Minibinder candidates against an AraC-type DNA-binding protein from Belliella

Target sequence: MIIKASLNEKYLLIKMGVSEESSNKRSQEVILMALHRFVHVEQRFLNQNFNLANLSIELGLSEEDVNLLFSEEFDLSFDAWLKKSRVEYLISFFYKYGGALSLQEYAKFTGYITIQSMLDDFKSEMGVDFPLPMINKLK

Starting binder: PPLTKEQTAAIKKLGVDTYDALSNSMAPGEEKELRQLVFAMFGAIKDGDSEELRRLNRELIEKYVQ

Predicted complex (target, then binder):
């Protein structure tokens, strides 16, 4: 019995150096489904412990292969994708909550261990500083 | 009756501290549920909705603190 792969499944197999006829087809479907769940459903990028090493272990892939997977799925390295995803969420988070949260709370709930790393990533992605004065001015 | 600033701060602190205590030991789906509850508490604080914040605080305590 032959099970035809979807276009996404075929692409993943080719990217990972596995033929369409490989017995690894089901494993690659599981990996892609797990990635979708981790990113879009569970939003694990908001967790401080979400990093390349831990994701590599959870997916059963080398760090190099995780970066290849992210390059193919998102056109970004894992680290570039993580920074972009966290900053995009931080922008929407600030828009929603404004001065109701401290900087420490903003950092904590967007996956940053320190306020400074959050501020650095924001500036790197946006080209402007995070709006610190607006938070403090709303007494 | 409206919550005082001190009561609001204490409720916010409880939500944040509960997340800190549990989030790294929970399943990811459970972690997301707790995170969403805390985000709803932040929304109630921003809106000044004391009745909603009391309700969310009760839910936090019932599900995660007791």
């Amino acid at each position: 019995m032959i099970i035809k792969a979807s276009l996404n499944e075929k692409y993943l197999l080719i990217k990972m150096g596995v033929s369409e006829e490989s017995s690894n087809k089901r494993s690659q479907e599981v990996i892609l489904m797990a990635l979708h769940r981790f990113v879009h459903v569970e939003q694990r990028f908001l967790n401080q412990n979400f990093n390349l090493a831990n994701l590599s272990i959870e997916l059963g892939l080398s760090e190099e292969d995780v970066n290849l997977l992210f390059s193919e799925e998102f056109d970004l390295s894992f680290d570039a994708w993580l920074k972009k995803s966290r900053v995009e969420y931080l922008i929407s988070f600030f828009y929603k909550y404004g001065g109701a949260l401290s900087l420490q709370e903003y950092a904590k709930f967007t996956g940053y261990i320190t306020i400074q790393s959050m501020l650095d990533d924001f500036k790197s992605e946006m080209g402007v500083d995070f709006p610190l004065p607006m938070i403090n001015k709303l007494k | 009756p409206p919550l005082t600033k001190e009561q609001t701060a204490a409720i916010k602190k409880l939500g944040v501290d509960t997340y800190d205590a549990l989030s790294n030991s929970m399943a990811p789906g459970e972690e997301k549920e707790l995170r969403q509850l805390v985000f709803a508490m932040f929304g109630a604080i921003k809106d000044g909705d004391s009745e909603e914040l009391r309700r969310l605080n009760r839910e936090l305590i019932e599900k995660y603190v007791q």

All structures and binding outcomes here were model predictions, and experiments might show otherwise.

Three swaps were made in helix 2 of the starting binder: Glu31→Gln, Lys32→His and Phe39→Ile. The predicted outcome was an improvement. Gln31 hydrogen-bonded to target Asn47, which the glutamate had only grazed. His32 kept the lysine's bond to the target backbone at Val41 and added one at Glu42. Ile39 still packed against target Phe93 and Phe109 but let go of Tyr89 and Tyr97. Binder Arg35 also gained bonds to target Gln43 and Asn47. The richer polar network may have helped, though no swap could be credited alone. This candidate became the template.

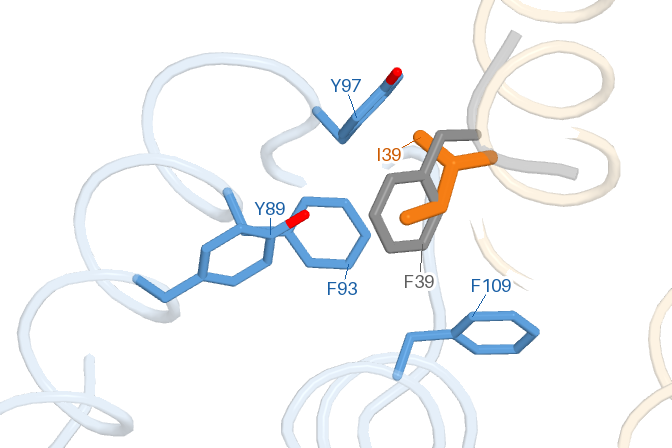
Phe39→Ile, with the old side chain in gray, the new in orange, and target Tyr89, Phe93, Tyr97 and Phe109 in blue. The close-ups each come from a single predicted structure, whose polar contacts are dashed; some don't hold up in repeat predictions, and the text doesn't count them.

Tyr19→Ile, in helix 1, came out far worse in the prediction. Both side chains touched target Phe109, but with isoleucine, binder Asn24 and Gln31 lost their hydrogen bonds to target Gln48 and Asn47. A broad ring may have seated the helix better than a short, branched side chain. The template was kept.

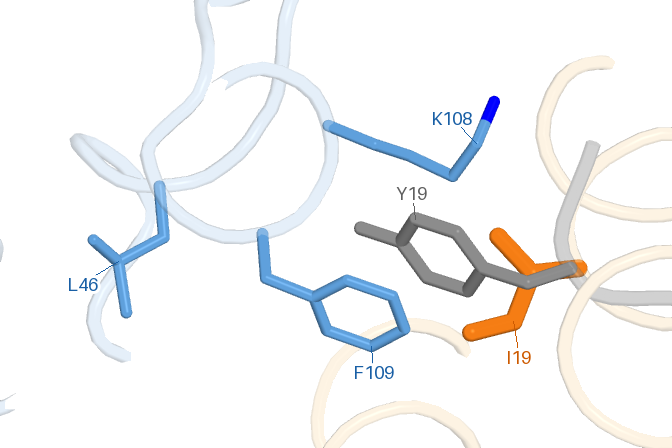
Tyr19→Ile near target Leu46, Lys108 and Phe109.

Introducing Gln31→Glu, Leu34→Ala and Ile39→Asp sharply decreased predicted affinity. The model could not place this binder reliably, so there were no new contacts to read. In the template, Gln31 had bonded to target Asn47, Ile39 had lain against target Phe93 and Phe109, and Leu34 had no consistent contact. A short, charged aspartate beside those rings was a plausible but unproven cause. The swaps were dropped.

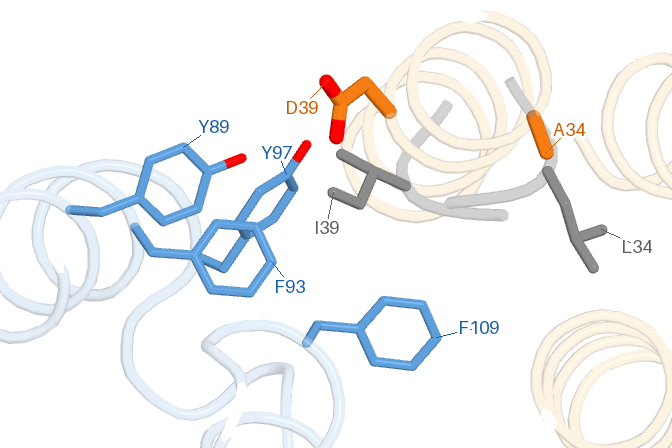
Ile39→Asp and Leu34→Ala, laid onto the template's pose, with target Tyr89, Phe93, Tyr97 and Phe109.

The Ile39→Leu candidate gave a large predicted affinity loss. Leucine met the same target rings, Phe93 and Phe109, and its backbone even gained a hydrogen bond to target Tyr97. The contacts did not explain the result, but hydrophobicity alone was evidently not enough here. Ile39 stayed.

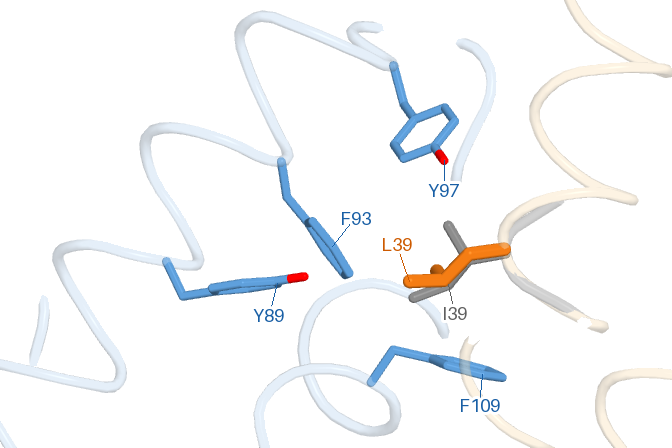
Ile39→Leu among target Tyr89, Phe93, Tyr97 and Phe109.

For Ala27→Pro, the direction of predicted binding was upward. Neither residue, in the loop before helix 2, had a lasting contact with the target. Proline restricts the backbone and may have steadied the approach to that helix. This candidate became the template.

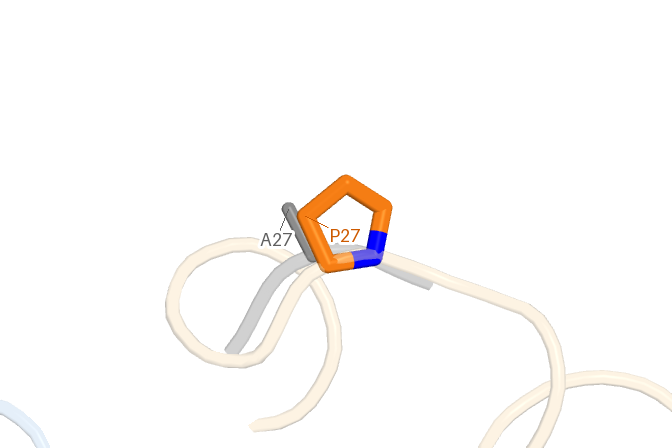
Ala27→Pro, with no target residue close enough to draw.

Arg35→Trp was evaluated in helix 2. This binder was predicted to bind much more weakly than the template. Arginine had hydrogen-bonded to target Asn47 and the backbone of Glu42 and Gln43 while packing against Leu46 and Phe109. Tryptophan kept that packing, reached target Tyr89 and Phe93, and bonded to the Phe109 backbone, but gave up arginine's hydrogen bonds. Binder Phe42 also lost target Phe93. Extra aromatic surface apparently could not replace a long side chain with several donors, and Arg35 was retained.

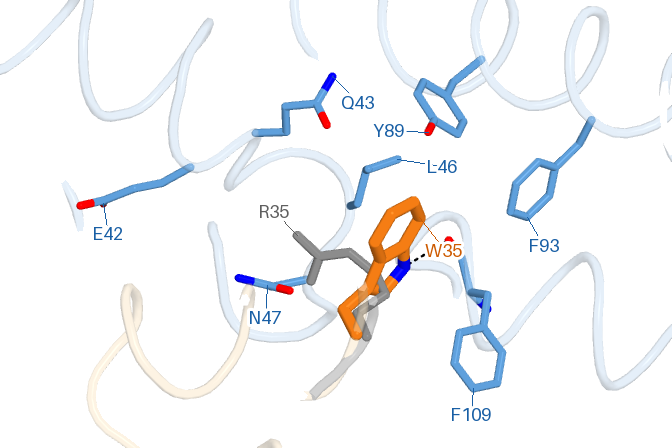
Arg35→Trp with target Glu42, Gln43, Leu46, Asn47, Tyr89, Phe93 and Phe109.

The next changes were Asn24→Gln, Arg35→Lys and Lys46→Arg. The predicted outcome was a steep decline. Gln24 preserved the bond to target Gln48, and binder Arg46 stayed against target Tyr97 while adding a bond to the Lys96 backbone. Lys35 held target Asn47 and Phe109 but lost Glu42, Gln43 and Leu46. That made it the likeliest cause, since one amine cannot span the acceptors a guanidinium group can. The template was unchanged.

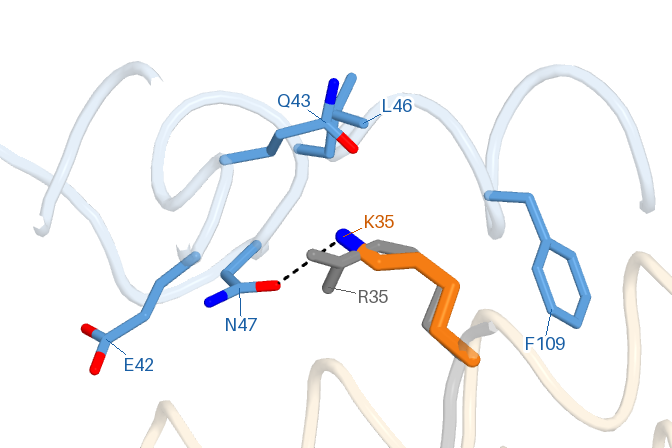
Arg35→Lys beside target Glu42, Gln43, Leu46, Asn47 and Phe109.

Taken together, Pro28→Tyr, His32→Arg and Arg35→Gln were predicted to be far worse. Tyr28 added target Asn47 to proline's contact with Arg44. Arg32 kept the bond to the target's Val41 backbone but lost the one to Glu42, and the shorter Gln35 only packed against target Phe109. Thinner hydrogen bonding along this target helix probably outweighed the new packing. None of the swaps was kept.

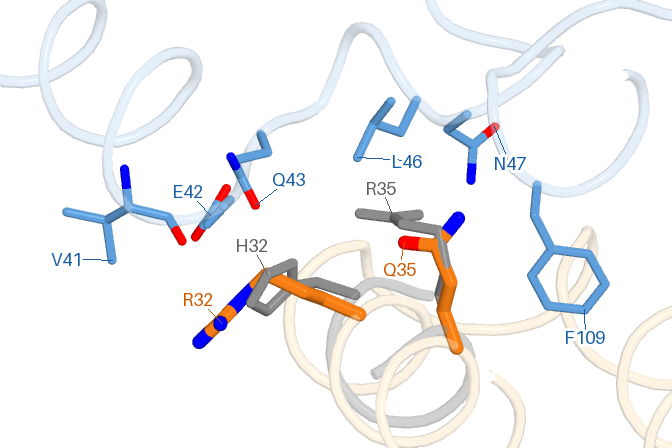
Arg35→Gln and His32→Arg with target Val41, Glu42, Gln43, Leu46, Asn47 and Phe109.

Introducing Gln7→Glu in helix 1, with Ser50→Asp and Glu51→Ala in helix 3, increased predicted affinity. None of these positions engaged the target consistently before or after, so contacts offered no explanation. Helix stability or overall charge may have played a part. All three were carried into the new template.

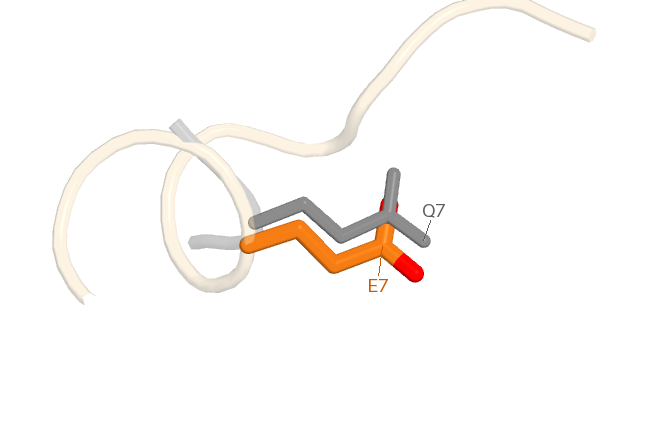
Gln7→Glu, with no target residue within drawing range.

The candidate with Lys12→Glu, Asp20→Glu and Arg35→Thr showed a large predicted affinity loss. No dependable pose emerged. In the template, Lys12 and Asp20 had formed salt bridges with target Glu105 and Lys108, respectively. Reversing the charge at position 12 could have made attraction into repulsion, and threonine was probably too short to reach Arg35's partners. The effects could not be separated, and the template stood.

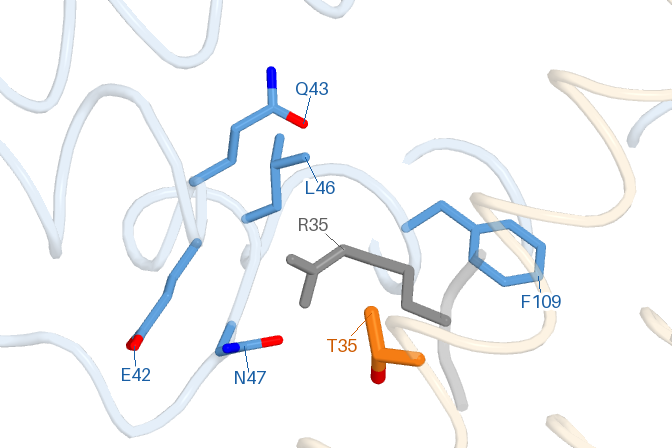
Arg35→Thr near target Glu42, Gln43, Leu46, Asn47 and Phe109.

With Gly29→Tyr, Gln31→Arg and Arg35→Lys, predicted binding moved sharply downward. Tyr29 only brushed target Val41 and Glu42. Arg31 rested on target Asn47 without glutamine's hydrogen bond. Lys35 bonded to the target's Leu46 backbone in place of Glu42, Gln43 and Asn47, again suggesting that positive charge alone could not do arginine's job. The candidate was set aside.

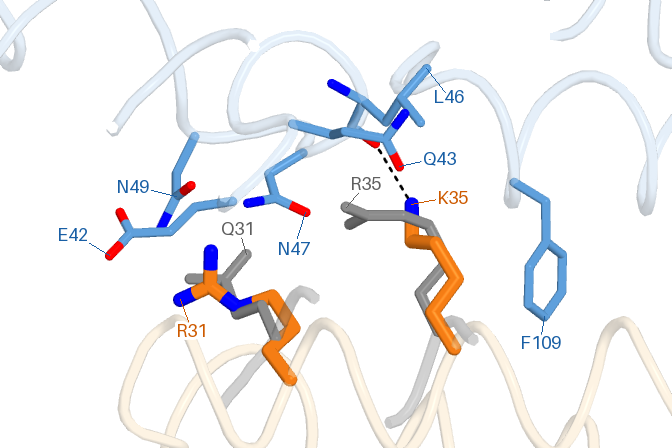
Arg35→Lys and Gln31→Arg with target Glu42, Gln43, Leu46, Asn47, Asn49 and Phe109.

Phe42→Tyr was evaluated in the binder's helix 2. It was predicted to bind more weakly than the template. Phenylalanine had nestled among target Phe93, Tyr97, Leu101 and Phe109. Tyrosine left Phe93 and Tyr97 and hydrogen-bonded to target Glu105, while binder Lys12 lost both its salt bridge to Glu105 and its bond to the Ala100 backbone. The hydroxyl seemed to gain a partner at the lysine's expense. Phe42 stayed.

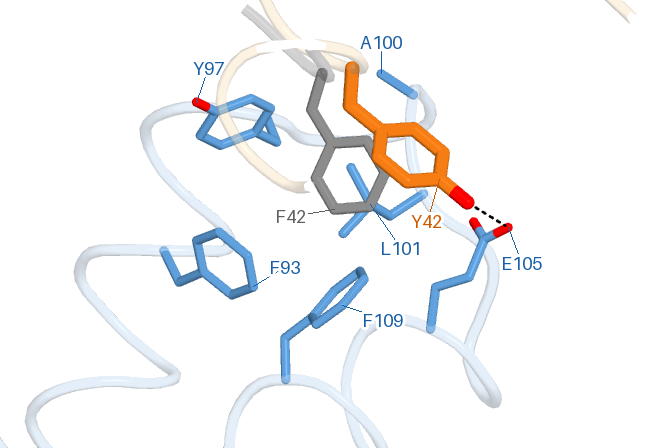
Phe42→Tyr among target Phe93, Tyr97, Ala100, Leu101, Glu105 and Phe109.

The binder then received Tyr19→Phe, Gly29→Pro and Arg35→Pro. The predicted outcome was a severe decline. The model found no trustworthy placement. Tyr19 had packed on target Phe109, and Gly29 had hardly reached target Glu42. Proline at position 35 removed arginine's donors and probably disrupted helix 2, though the other swaps could have contributed. The template was kept.

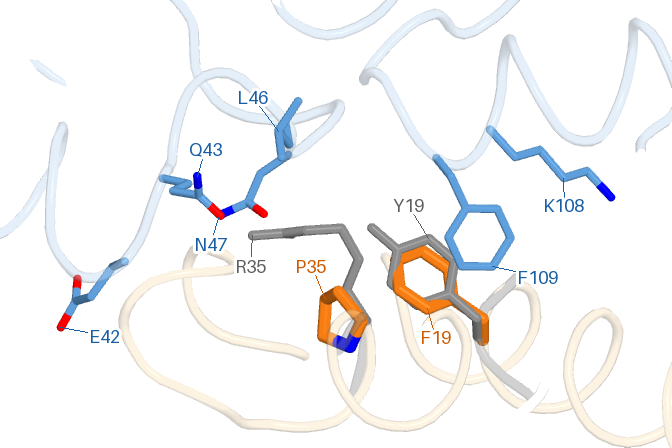
Arg35→Pro and Tyr19→Phe, laid onto the template's pose, with target Glu42, Gln43, Leu46, Asn47, Lys108 and Phe109.

In a word, the prediction for Gln31→Met, Gln36→Ser and Phe42→Tyr was neutral. Met31 packed on target Asn47 without a hydrogen bond, while the backbone of binder Pro28 gained one to that residue. Ser36 lost glutamine's faint contact with target Gln43. Tyr42 again traded target Phe93 and Tyr97 for Glu105, but this time the Lys12 salt bridge was not lost. Since Phe42→Tyr alone had scored worse, one or both companion swaps apparently offset it. The template did not change.

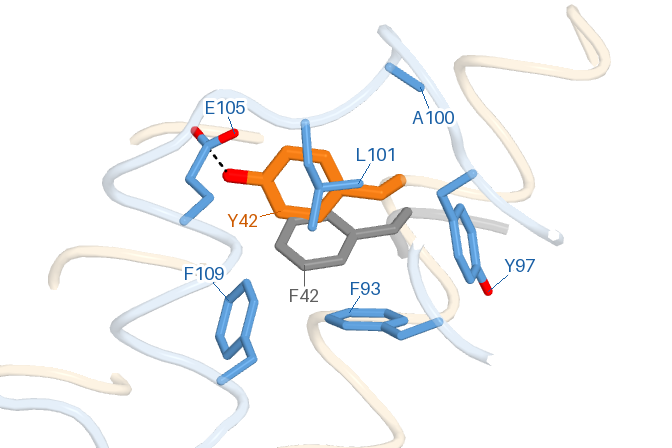
Phe42→Tyr in this candidate, with target Phe93, Tyr97, Ala100, Leu101, Glu105 and Phe109.

Introducing Pro28→Ala, Gly29→Pro and Phe42→Arg greatly decreased predicted affinity. The binder shifted on the target. Ala28 still touched target Arg44, and Pro29 packed on target Glu42. Arg42 abandoned target Phe93, Tyr97 and Phe109 and took over binder Lys12's bonds to Ala100 and Glu105. Losing aromatic packing for interactions the binder already had was probably a poor exchange. The swaps were discarded.

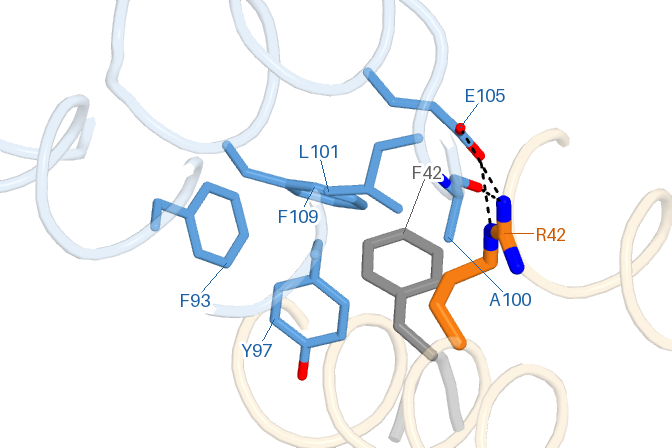
Phe42→Arg beside target Phe93, Tyr97, Ala100, Leu101, Glu105 and Phe109.

The candidate carrying Tyr19→Phe, Asn24→Asp and Gly29→Glu gave a predicted affinity loss. Phe19 kept target Phe109 and added Lys108. Asp24 lost asparagine's hydrogen bond to target Gln48, and Glu29 put a negative charge close to target Glu42. The new acids looked more suspect than the ring change, though none was tried alone. The template stood.

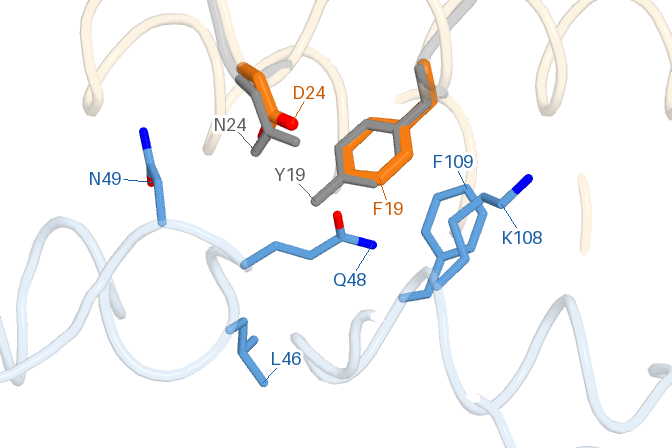
Tyr19→Phe and Asn24→Asp with target Leu46, Gln48, Asn49, Lys108 and Phe109.

For Ile39→Glu, the predicted direction was downward. Glutamate kept target Phe93, hydrogen-bonded to Tyr89 and, through its backbone, to Tyr97, but lost Phe109. Binder Arg35 also lost its bond to target Gln43. The Tyr89 bond may have partly paid for placing a charge among the rings, though the contacts left unclear why leucine had fared worse still. Ile39 was retained.

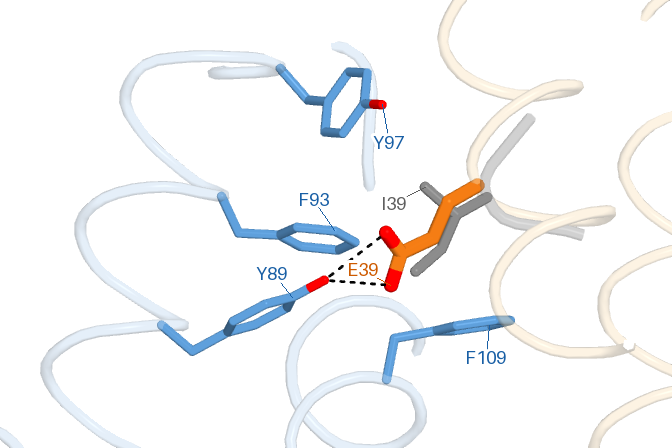
Ile39→Glu among target Tyr89, Phe93, Tyr97 and Phe109.

Val16→Phe, Asn24→Met and Gln36→His were evaluated together. This binder was predicted to bind more weakly than the template. Phe16 extended valine's contact with target Phe109 to Gln104, Glu105 and Lys108, and His36 hydrogen-bonded to target Gln43. Met24 packed against target Gln48 and Asn49 but gave up the Gln48 hydrogen bond. Placing hydrophobic bulk against polar residues may have been the cost. These swaps were not kept.

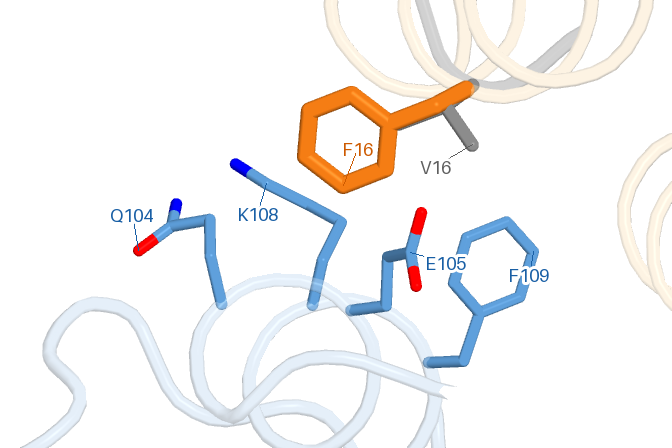
Val16→Phe with target Gln104, Glu105, Lys108 and Phe109.

The best design was the remaining template, carrying Gln7→Glu, Ala27→Pro, Glu31→Gln, Lys32→His, Phe39→Ile, Ser50→Asp and Glu51→Ala. It was predicted to bind far better than the starting binder, with a confidently modelled interface.

Final binder: PPLTKEETAAIKKLGVDTYDALSNSMPPGEQHELRQLVIAMFGAIKDGDDAELRRLNRELIEKYVQ

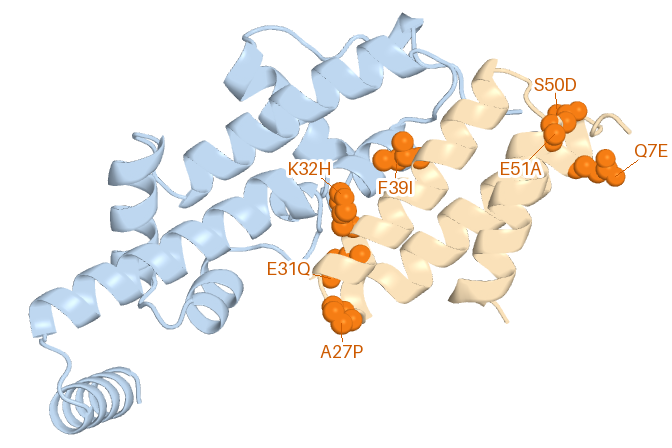
The final complex, with the target in pale blue, the binder in pale orange and side chains that differ from the start as orange spheres.

The predictions favored a closely fitted nonpolar patch against target Phe93, Tyr97, Leu101 and Phe109. Binder Phe42 and Ile39 supplied it, with Val16, Tyr19 and Val38 also on Phe109 and Lys46 on Tyr97. Shape seemed to matter, with a ring preferred at position 19, isoleucine over leucine at 39, and a ring without a hydroxyl at 42.

Along target Val41 to Gln48, the predictions favored hydrogen-bond donors. Binder Arg35 was central, as every candidate that replaced it fared far worse, although only tryptophan was tried alone. His32, Gln31 and Asn24 accompanied it, though a candidate with Met31 held level. Binder Lys12 and Asp20 complemented the charges of target Glu105 and Lys108, and away from the interface the model preferred Pro27 and the Glu7, Asp50 and Ala51 combination.

The predictions argued against charges in the aromatic patch, an acid beside target Glu42, proline in the middle of helix 2, and side chains that took Glu105 away from binder Lys12. They favored preserving the existing polar network over adding bulk simply to touch more of the target.